Interviewer: The target is CutA, a divalent-cation tolerance protein from Micrococcales, and the site is a patch of helices and loops with a little strand. The target's sequence is: MNDVVEVIVTGPPDFMQKLVETLIGERLIACGQLAPIMSTYRWQGAVENATEVRAILHTTRECSDLVMRRIQEEHPYEVPCILISPVMAGNSRYLAWVAQETHKGPSSS

The binder is a nanobody, which starts as: QVQLQESGGGLVQPGGSLRLSCAASGSLLSIKLVGWYRQPPGKQREWVATIYSDGSTYYADSVKGRFAISRDNAKNTVYLQMNDLKPEDTAVYYCNARKGDDSSWGQGTQVTVSS

A model of the two together, with the target as the first chain:
């Protein structure tokens, strides 16, 4: 089995952009894919909408706990959406690249 | 754990302004981020604005352009300047400070916007 996981996180657009840049620079994730979303939910008979950004982050299982902790520590929301899913299968070169770009290769020793 | 005390709430007419204060018992220099949250009547507490130790600020869409968060490290205080207030801004406002794994909440200050 590969060690790659997807981490899904949502939040305010400006914060999400900065978060992804920070995590990549620290080699905690290899990739962050950002998409604008509209969040919709029903509460007490009313439909509410919020404009947010959803990020899909690719990292390793080894880094995933640290990634989640870093997001929780810095995320402005009280209860942020942070979900981790294993990657069942993928392009083998891509999966290898994710592992290569995370957990600080030889330069972090 | 740092202790927080909010102040500056009150009754204001729509279109008015208030400045909330969040006074910290310890140095703000040791605090990674301070956020303002609010709990409207009968609703869950929601995020309003955050200021980070590096000076970065972020705002909820509903308050962007109307509210400004700032800090005064000498006074160990974080401020929320609220302009162009609307009835939907009525809530108890709380500040929250995070330092490493520790998190502290104040007791809240009531803001009421009514015509």
């Amino acid at each position: 089995m590969n060690d790659v996981v997807e981490v899904i996180v949502t939040g305010p657009p400006d914060f999400m952009q900065k978060l992804v840049e920070t995590l990549i620079g620290e080699r905690l994730i290899a990739c962050g894919q950002l998409a604008p979303i509209m969040s919709t939910y029903r509460w007490q008979g009313a439909v509410e909408n919020a404009t947010e950004v959803r990020a899909i982050l690719h990292t390793t299982r080894e880094c995933s706990d640290l990634v989640m902790r870093r997001i929780q520590e810095e995320h402005p929301y009280e209860v942020p959406c942070i979900l981790i899913s294993p990657v069942m299968a993928g392009n083998s070169r891509y999966l290898a690249w994710v592992a290569q770009e995370t957990h600080k290769g030889p330069s972090s020793s | 754990q740092v202790q927080l005390q909010e102040s500056g709430g009150g009754l204001v007419q729509p279109g008015g302004s208030l400045r909330l204060s969040c006074a910290a018992s310890g140095s703000l220099l040791s605090i990674k981020l301070v956020g303002w949250y609010r709990q409207p009547p009968g609703k869950q507490r929601e995020w309003v604005a955050t200021i980070y130790s590096d000076g970065s600020t972020y705002y909820a869409d509903s308050v962007k352009g109307r509210f400004a968060i700032s800090r005064d490290n000498a006074k160990n205080t974080v401020y929320l300047q609220m302009n162009d207030l609307k009835p939907e801004d009525t809530a108890v406002y709380y500040c929250n400070a995070r330092k490493g794994d520790d998190s502290s909440w104040g007791q809240g200050t009531q803001v009421t916007v009514s015509s």

How do the two meet?

Designer: Every structure and effect on binding here is a computed estimate, not a measurement. Numbering runs sequentially along each chain, without an antibody scheme. The binder's CDR loops face target Asp14, Phe15 and the stretch from Gln72 to His75, while its framework meets target Pro12, Trp43 and Pro76 to Glu78.

Interviewer: With the starting design as the current lead, what does Tyr58Met + Arg98Leu do?

Designer: It scores far below the lead. Binder Tyr58, in CDR2, rests against target Asp14 and Phe15, and Arg98, in CDR3, hydrogen-bonds to the target backbone at Gln72 and His75. The candidate has no reliable placement, and neither swap can be blamed alone.

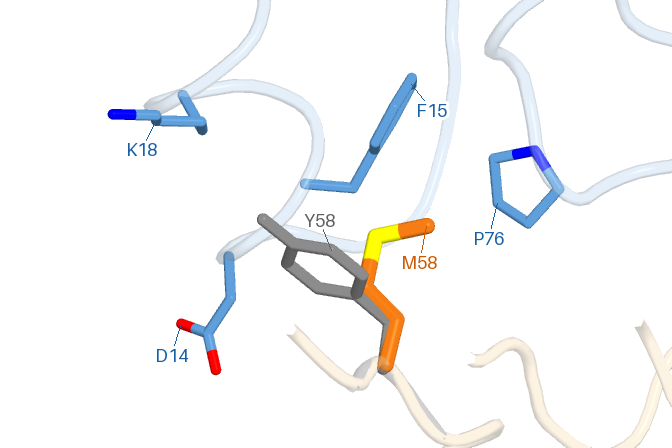
Tyr58Met overlaid on the earlier pose near target Asp14 and Phe15, with the old side chain gray, the new one orange and target residues blue. Each close-up shows one of several predicted models, with close polar atoms joined by dashes; a bond that most other predictions lack is treated as absent in the text.

Interviewer: And Tyr58Asn alone?

Designer: That is computed to be strongly unfavorable. No dependable pose emerges, perhaps because a small amide cannot replace the ring's packing against target Phe15.

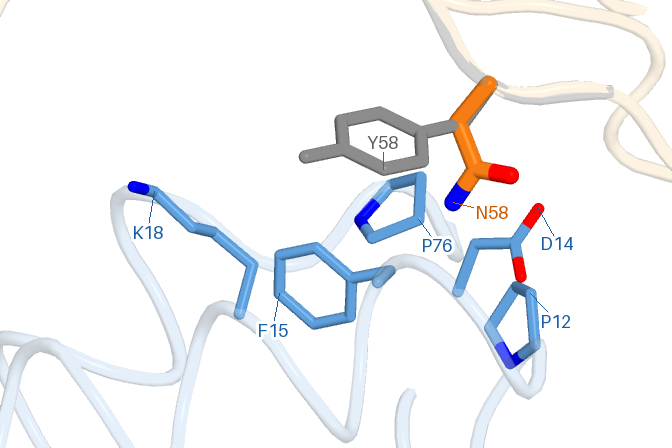
Tyr58Asn on the earlier pose, near target Asp14, Phe15 and Lys18.

Interviewer: What about Tyr58Phe + Arg98Val?

Designer: The pair scores below the lead. Phenylalanine keeps the ring without its hydroxyl, while valine cannot make arginine's side-chain hydrogen bonds. The pose is uncertain, and this candidate cannot separate the two effects.

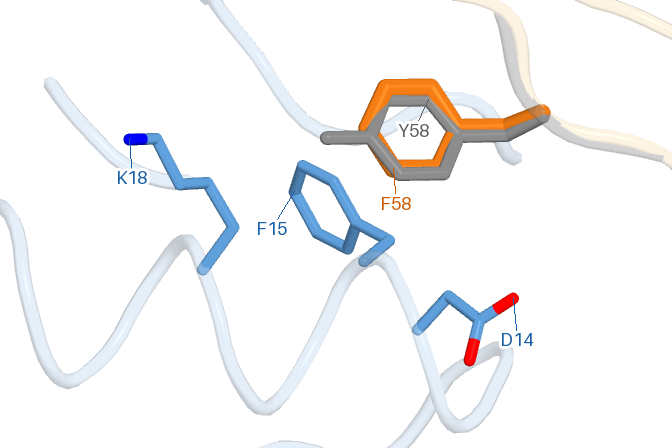
Tyr58Phe on the earlier pose, beside target Asp14, Phe15 and Lys18.

Interviewer: How does Leu33Ile fare?

Designer: It scores far below the lead. Leu33, in CDR1, lies against target Glu74, and with isoleucine the binder finds no clear position. Branching closer to the backbone may fit this loop poorly.

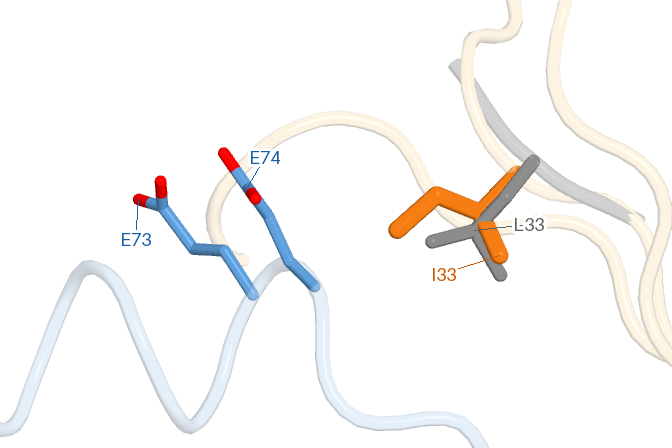
Leu33Ile on the earlier pose, near target Glu73 and Glu74.

Interviewer: And Tyr52Trp + Gly100Tyr?

Designer: Together they are computed to be strongly unfavorable. Tyr52, in CDR2, touches target Phe15 and Glu74 and hydrogen-bonds to the latter's backbone, while Gly100, in CDR3, grazes target Glu73. Either larger side chain might crowd the interface, but there is no trustworthy pose to check.

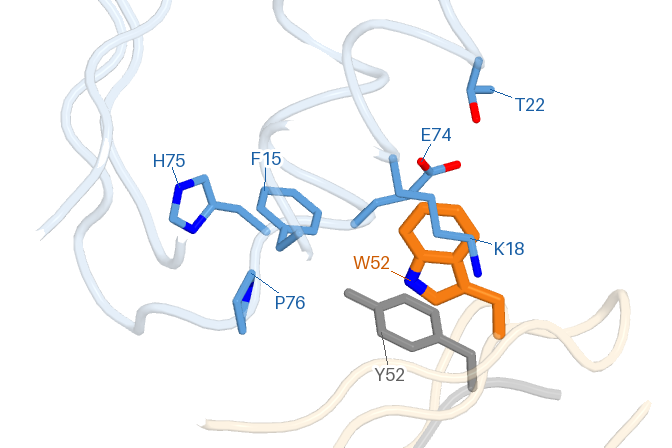
Tyr52Trp among target Phe15, Lys18, Glu74 and His75.

Interviewer: What happens with Lys32Glu?

Designer: It scores below the lead. Lys32, in CDR1, forms salt bridges with target Glu73 and Glu74, despite sitting near the target's positive Arg70. Glutamate probably turns those bridges into repulsion, though its placement is unresolved.

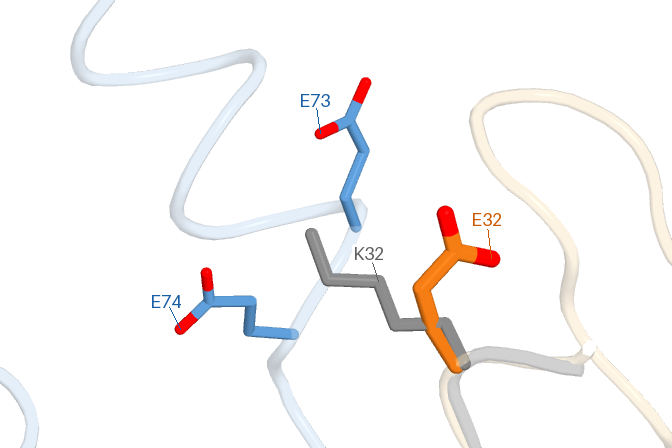
Lys32Glu on the earlier pose, beside target Glu73 and Glu74.

Interviewer: And Tyr58Ala?

Designer: This candidate scores far below the lead and has no settled pose. A methyl group presumably covers too little of target Asp14 and Phe15.

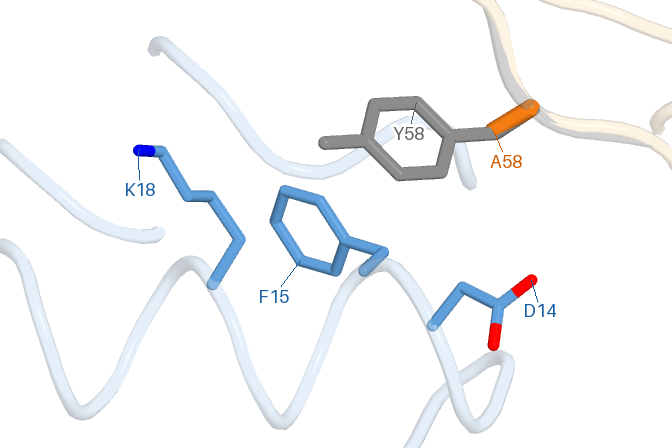
Tyr58Ala on the earlier pose, facing target Asp14, Phe15 and Lys18.

Interviewer: What does Ser56Asp do?

Designer: It scores about level with the lead. Ser56, in CDR2, has no consistent partner, whereas aspartate forms a salt bridge with target Arg69. The binder also sits differently, so this is not simply a bond added to the old interface. The swap is not kept.

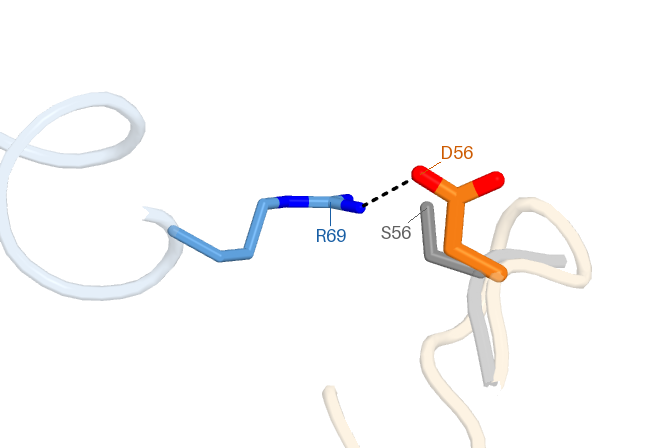
Ser56Asp near target Arg69, with the old binder laid onto the new pose.

Interviewer: How about Lys32Pro + Ser53Ala?

Designer: That is computed to be strongly unfavorable. Proline removes the charge that pairs with the target's glutamates and may distort CDR1. Ser53, in CDR2, has no steady target contact, but its swap could matter too, and the pose is unreliable.

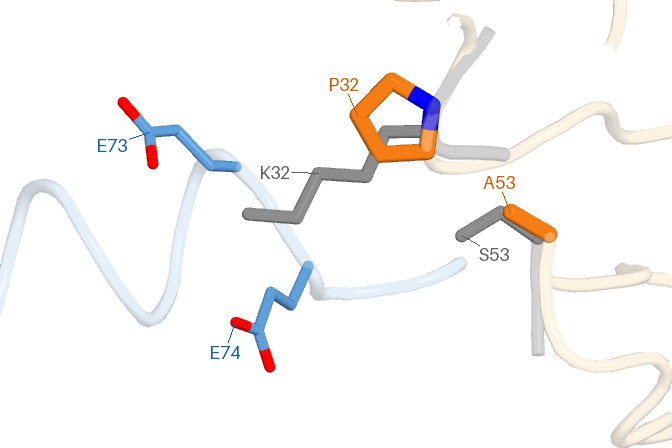
Lys32Pro + Ser53Ala on the earlier pose, near target Glu73 and Glu74.

Interviewer: And Tyr58Asp?

Designer: It scores far below the lead, with no convincing placement. The likely costs are losing the ring and bringing a negative charge near target Asp14.

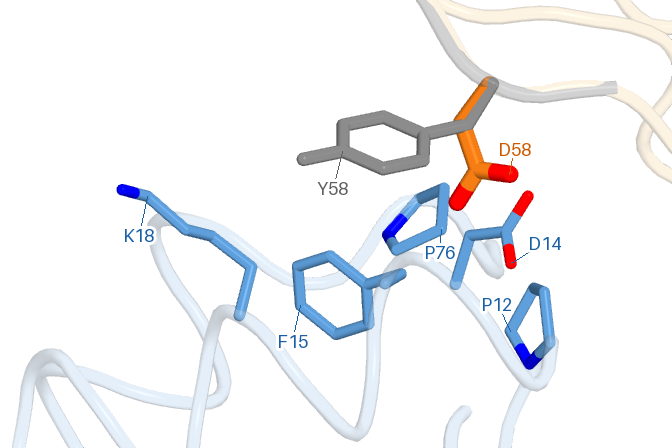
Tyr58Asp on the earlier pose, near target Asp14, Phe15 and Lys18.

Interviewer: What of Leu33Phe + Tyr58Gly?

Designer: The pair is computed to be strongly unfavorable. One swap adds bulk beside target Glu74, and the other removes the side chain covering target Asp14 and Phe15. Either could explain why no clear pose appears.

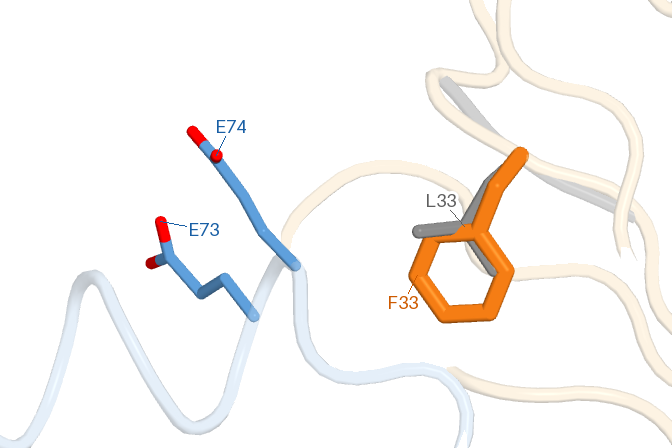
Leu33Phe on the earlier pose, beside target Glu73 and Glu74.

Interviewer: And Lys32Tyr?

Designer: It scores roughly the same as the lead. The salt bridges to target Glu73 and Glu74 go, and in a different pose the tyrosine hydrogen-bonds to target His103 and lies along His103 to Pro106. The starting design remains the current lead.

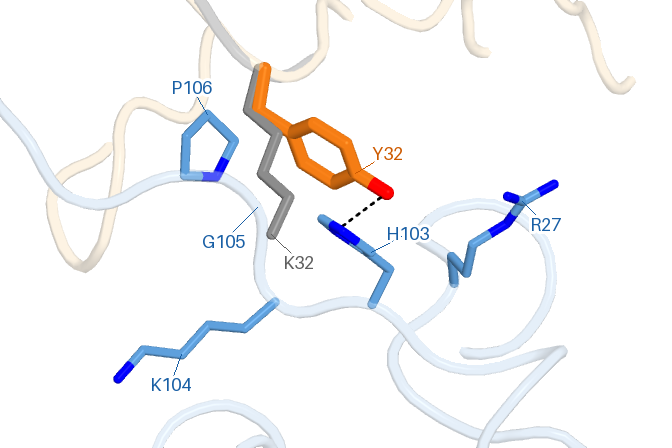
Lys32Tyr near target His103 to Pro106, with the old binder laid onto the new pose.

Interviewer: What about Tyr58Phe alone?

Designer: It scores above the starting design and becomes the current lead. The ring still meets target Asp14 and Phe15 and now also Lys18, which gains a salt bridge with binder Asp54. So the ring seems to matter, while the hydroxyl is dispensable. This also points to Arg98Val as the liability in the earlier pair.

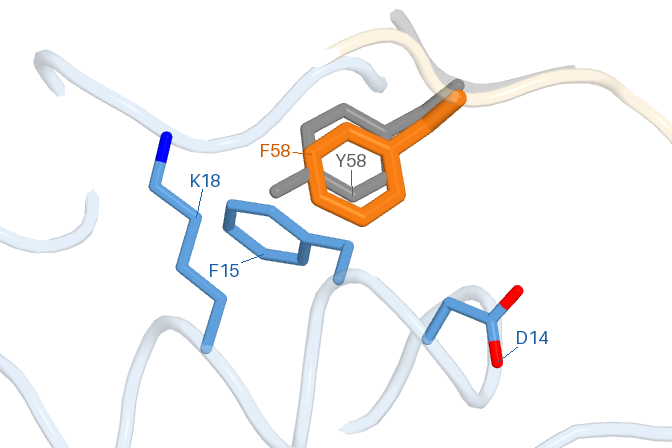
Tyr58Phe with target Asp14, Phe15 and Lys18.

Interviewer: How does Tyr52Met do on that background?

Designer: It is computed to be unfavorable. Methionine still touches target Glu74, but loses the hydrogen bond to its backbone and the packing against Phe15. Tyrosine apparently suits this spot by offering both a ring and a hydrogen-bond donor.

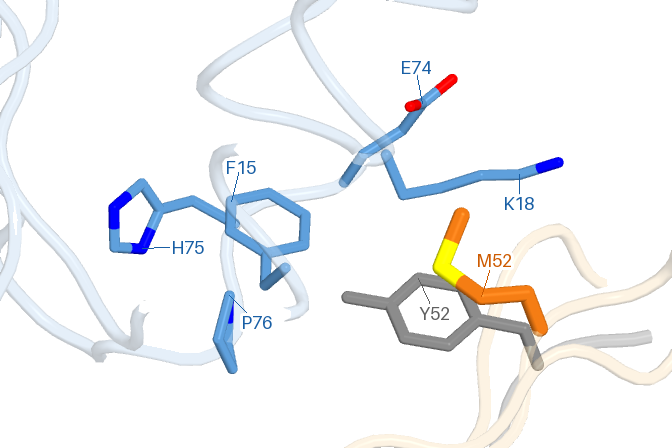
Tyr52Met with target Phe15, Lys18 and Glu74.

Interviewer: And Lys32Arg + Leu33Lys?

Designer: This pair scores above the lead, and both swaps are carried forward. Arg32 keeps the salt bridge to target Glu74, without lysine's packing there or its closeness to Arg70. Lys33 lies against Glu74 as leucine does and adds hydrogen bonds to the target backbone at Glu73 and His75, plausibly because its long chain ends in a donor.

Elsewhere, binder Arg98 loses its bond to target His75, and binder Asp101 no longer sits near the like-charged target Glu73. Neither swap can take the credit alone.

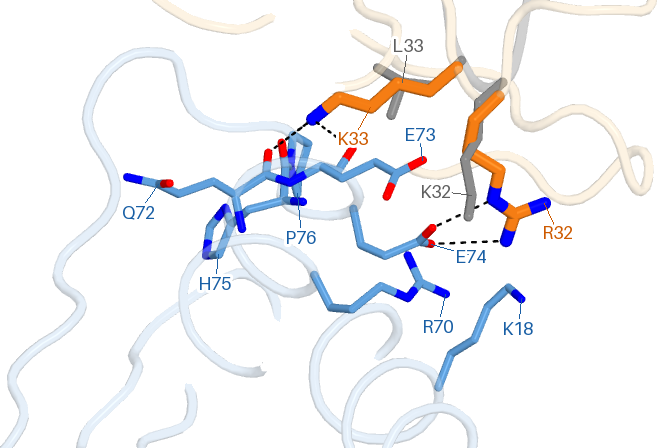
Lys32Arg + Leu33Lys with target Arg70, Glu73, Glu74 and His75.

Interviewer: What does Lys33Pro do?

Designer: It scores far below the new lead. Proline has no donor for the target backbone at Glu73 and His75 and may bend CDR1. The binder cannot be placed with confidence.

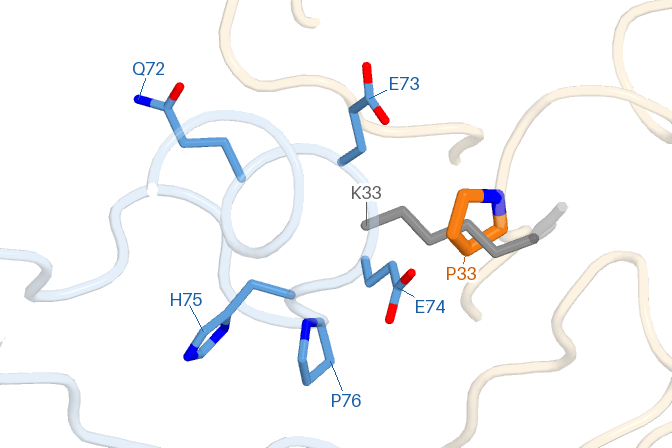
Lys33Pro with target Gln72 to Pro76.

Interviewer: And Thr50Tyr + Arg98His?

Designer: They are computed to be strongly unfavorable. Thr50, in CDR2, only brushes target Pro76, and binder Arg98 now just skims target Gln72 and Glu73. Such light contacts do not explain the drop, and the candidate's pose is uncertain.

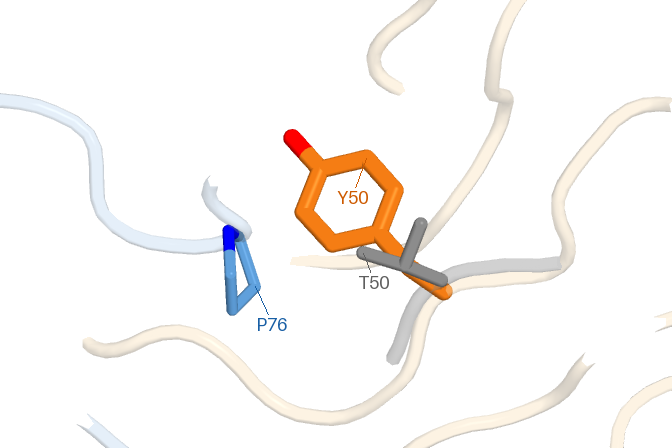
Thr50Tyr beside target Pro76.

Interviewer: How about Asp54Tyr?

Designer: That scores far below the lead. This CDR2 position trades a salt bridge with target Lys18 for a hydrogen bond to target Glu74, which suggests that the small acid fits better than a bulky neutral ring.

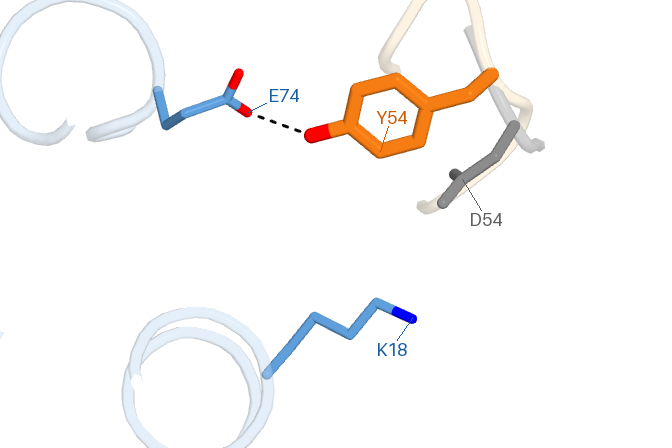
Asp54Tyr with target Lys18 and Glu74.

Interviewer: And Thr57Ile?

Designer: It is computed to be favorable and joins the current lead. Neither side chain at this CDR2 position touches the target consistently, so its contacts do not explain the gain.

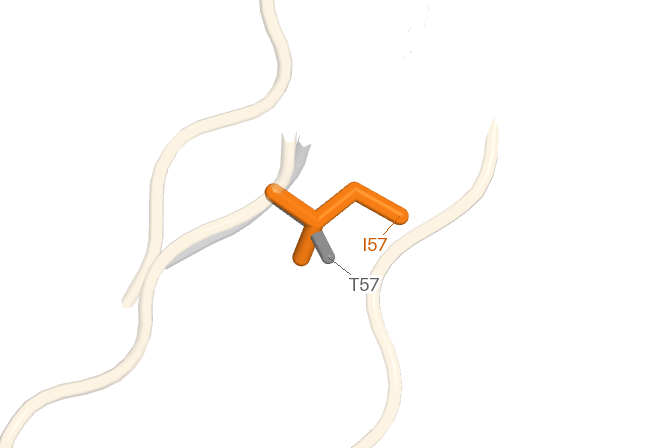
Thr57Ile, with no target residue close enough to draw.

Interviewer: Which design comes out best overall?

Designer: The one carrying Lys32Arg + Leu33Lys + Thr57Ile + Tyr58Phe. It scores far above the start, with moderate confidence in its predicted interface. Its sequence is: QVQLQESGGGLVQPGGSLRLSCAASGSLLSIRKVGWYRQPPGKQREWVATIYSDGSIFYADSVKGRFAISRDNAKNTVYLQMNDLKPEDTAVYYCNARKGDDSSWGQGTQVTVSS

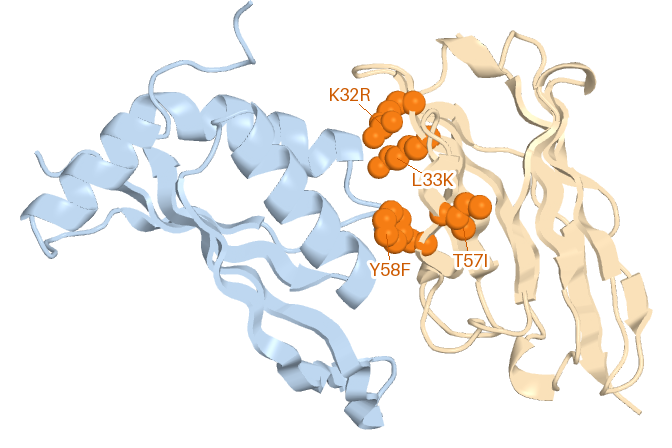
The whole final complex, with the target pale blue, the binder pale orange and side chains that differ from the start as orange spheres.

Interviewer: What does this target want from a binder?

Designer: The predictions favor long, positive side chains in CDR1, with Arg32 pairing with target Glu74 and Lys33 bonding to the neighboring target backbone. In CDR2 they favor Phe58 against target Asp14, Phe15 and Lys18, and Tyr52 bonding to the backbone of target Glu74. They also prefer isoleucine to threonine at 57, and aspartate to tyrosine at 54, although that aspartate's salt bridge is not among the final design's main contacts.

The framework supplies the rest of the modelled interface, untested by swaps. Binder Trp47 covers target Pro12, Pro76 and Tyr77, and binder Tyr37 bonds to the backbone of Pro76. Binder Arg45 and Trp105 meet target Glu78, binder Lys43 and Gln44 rest on target Trp43, and binder Lys64 pairs with target Asp14.

On the binder, the predictions disfavor non-aromatic residues at 58, methionine at 52, glutamate at 32, and isoleucine or proline at 33. Arg98 looks worth keeping too, although it is only ever swapped alongside another residue.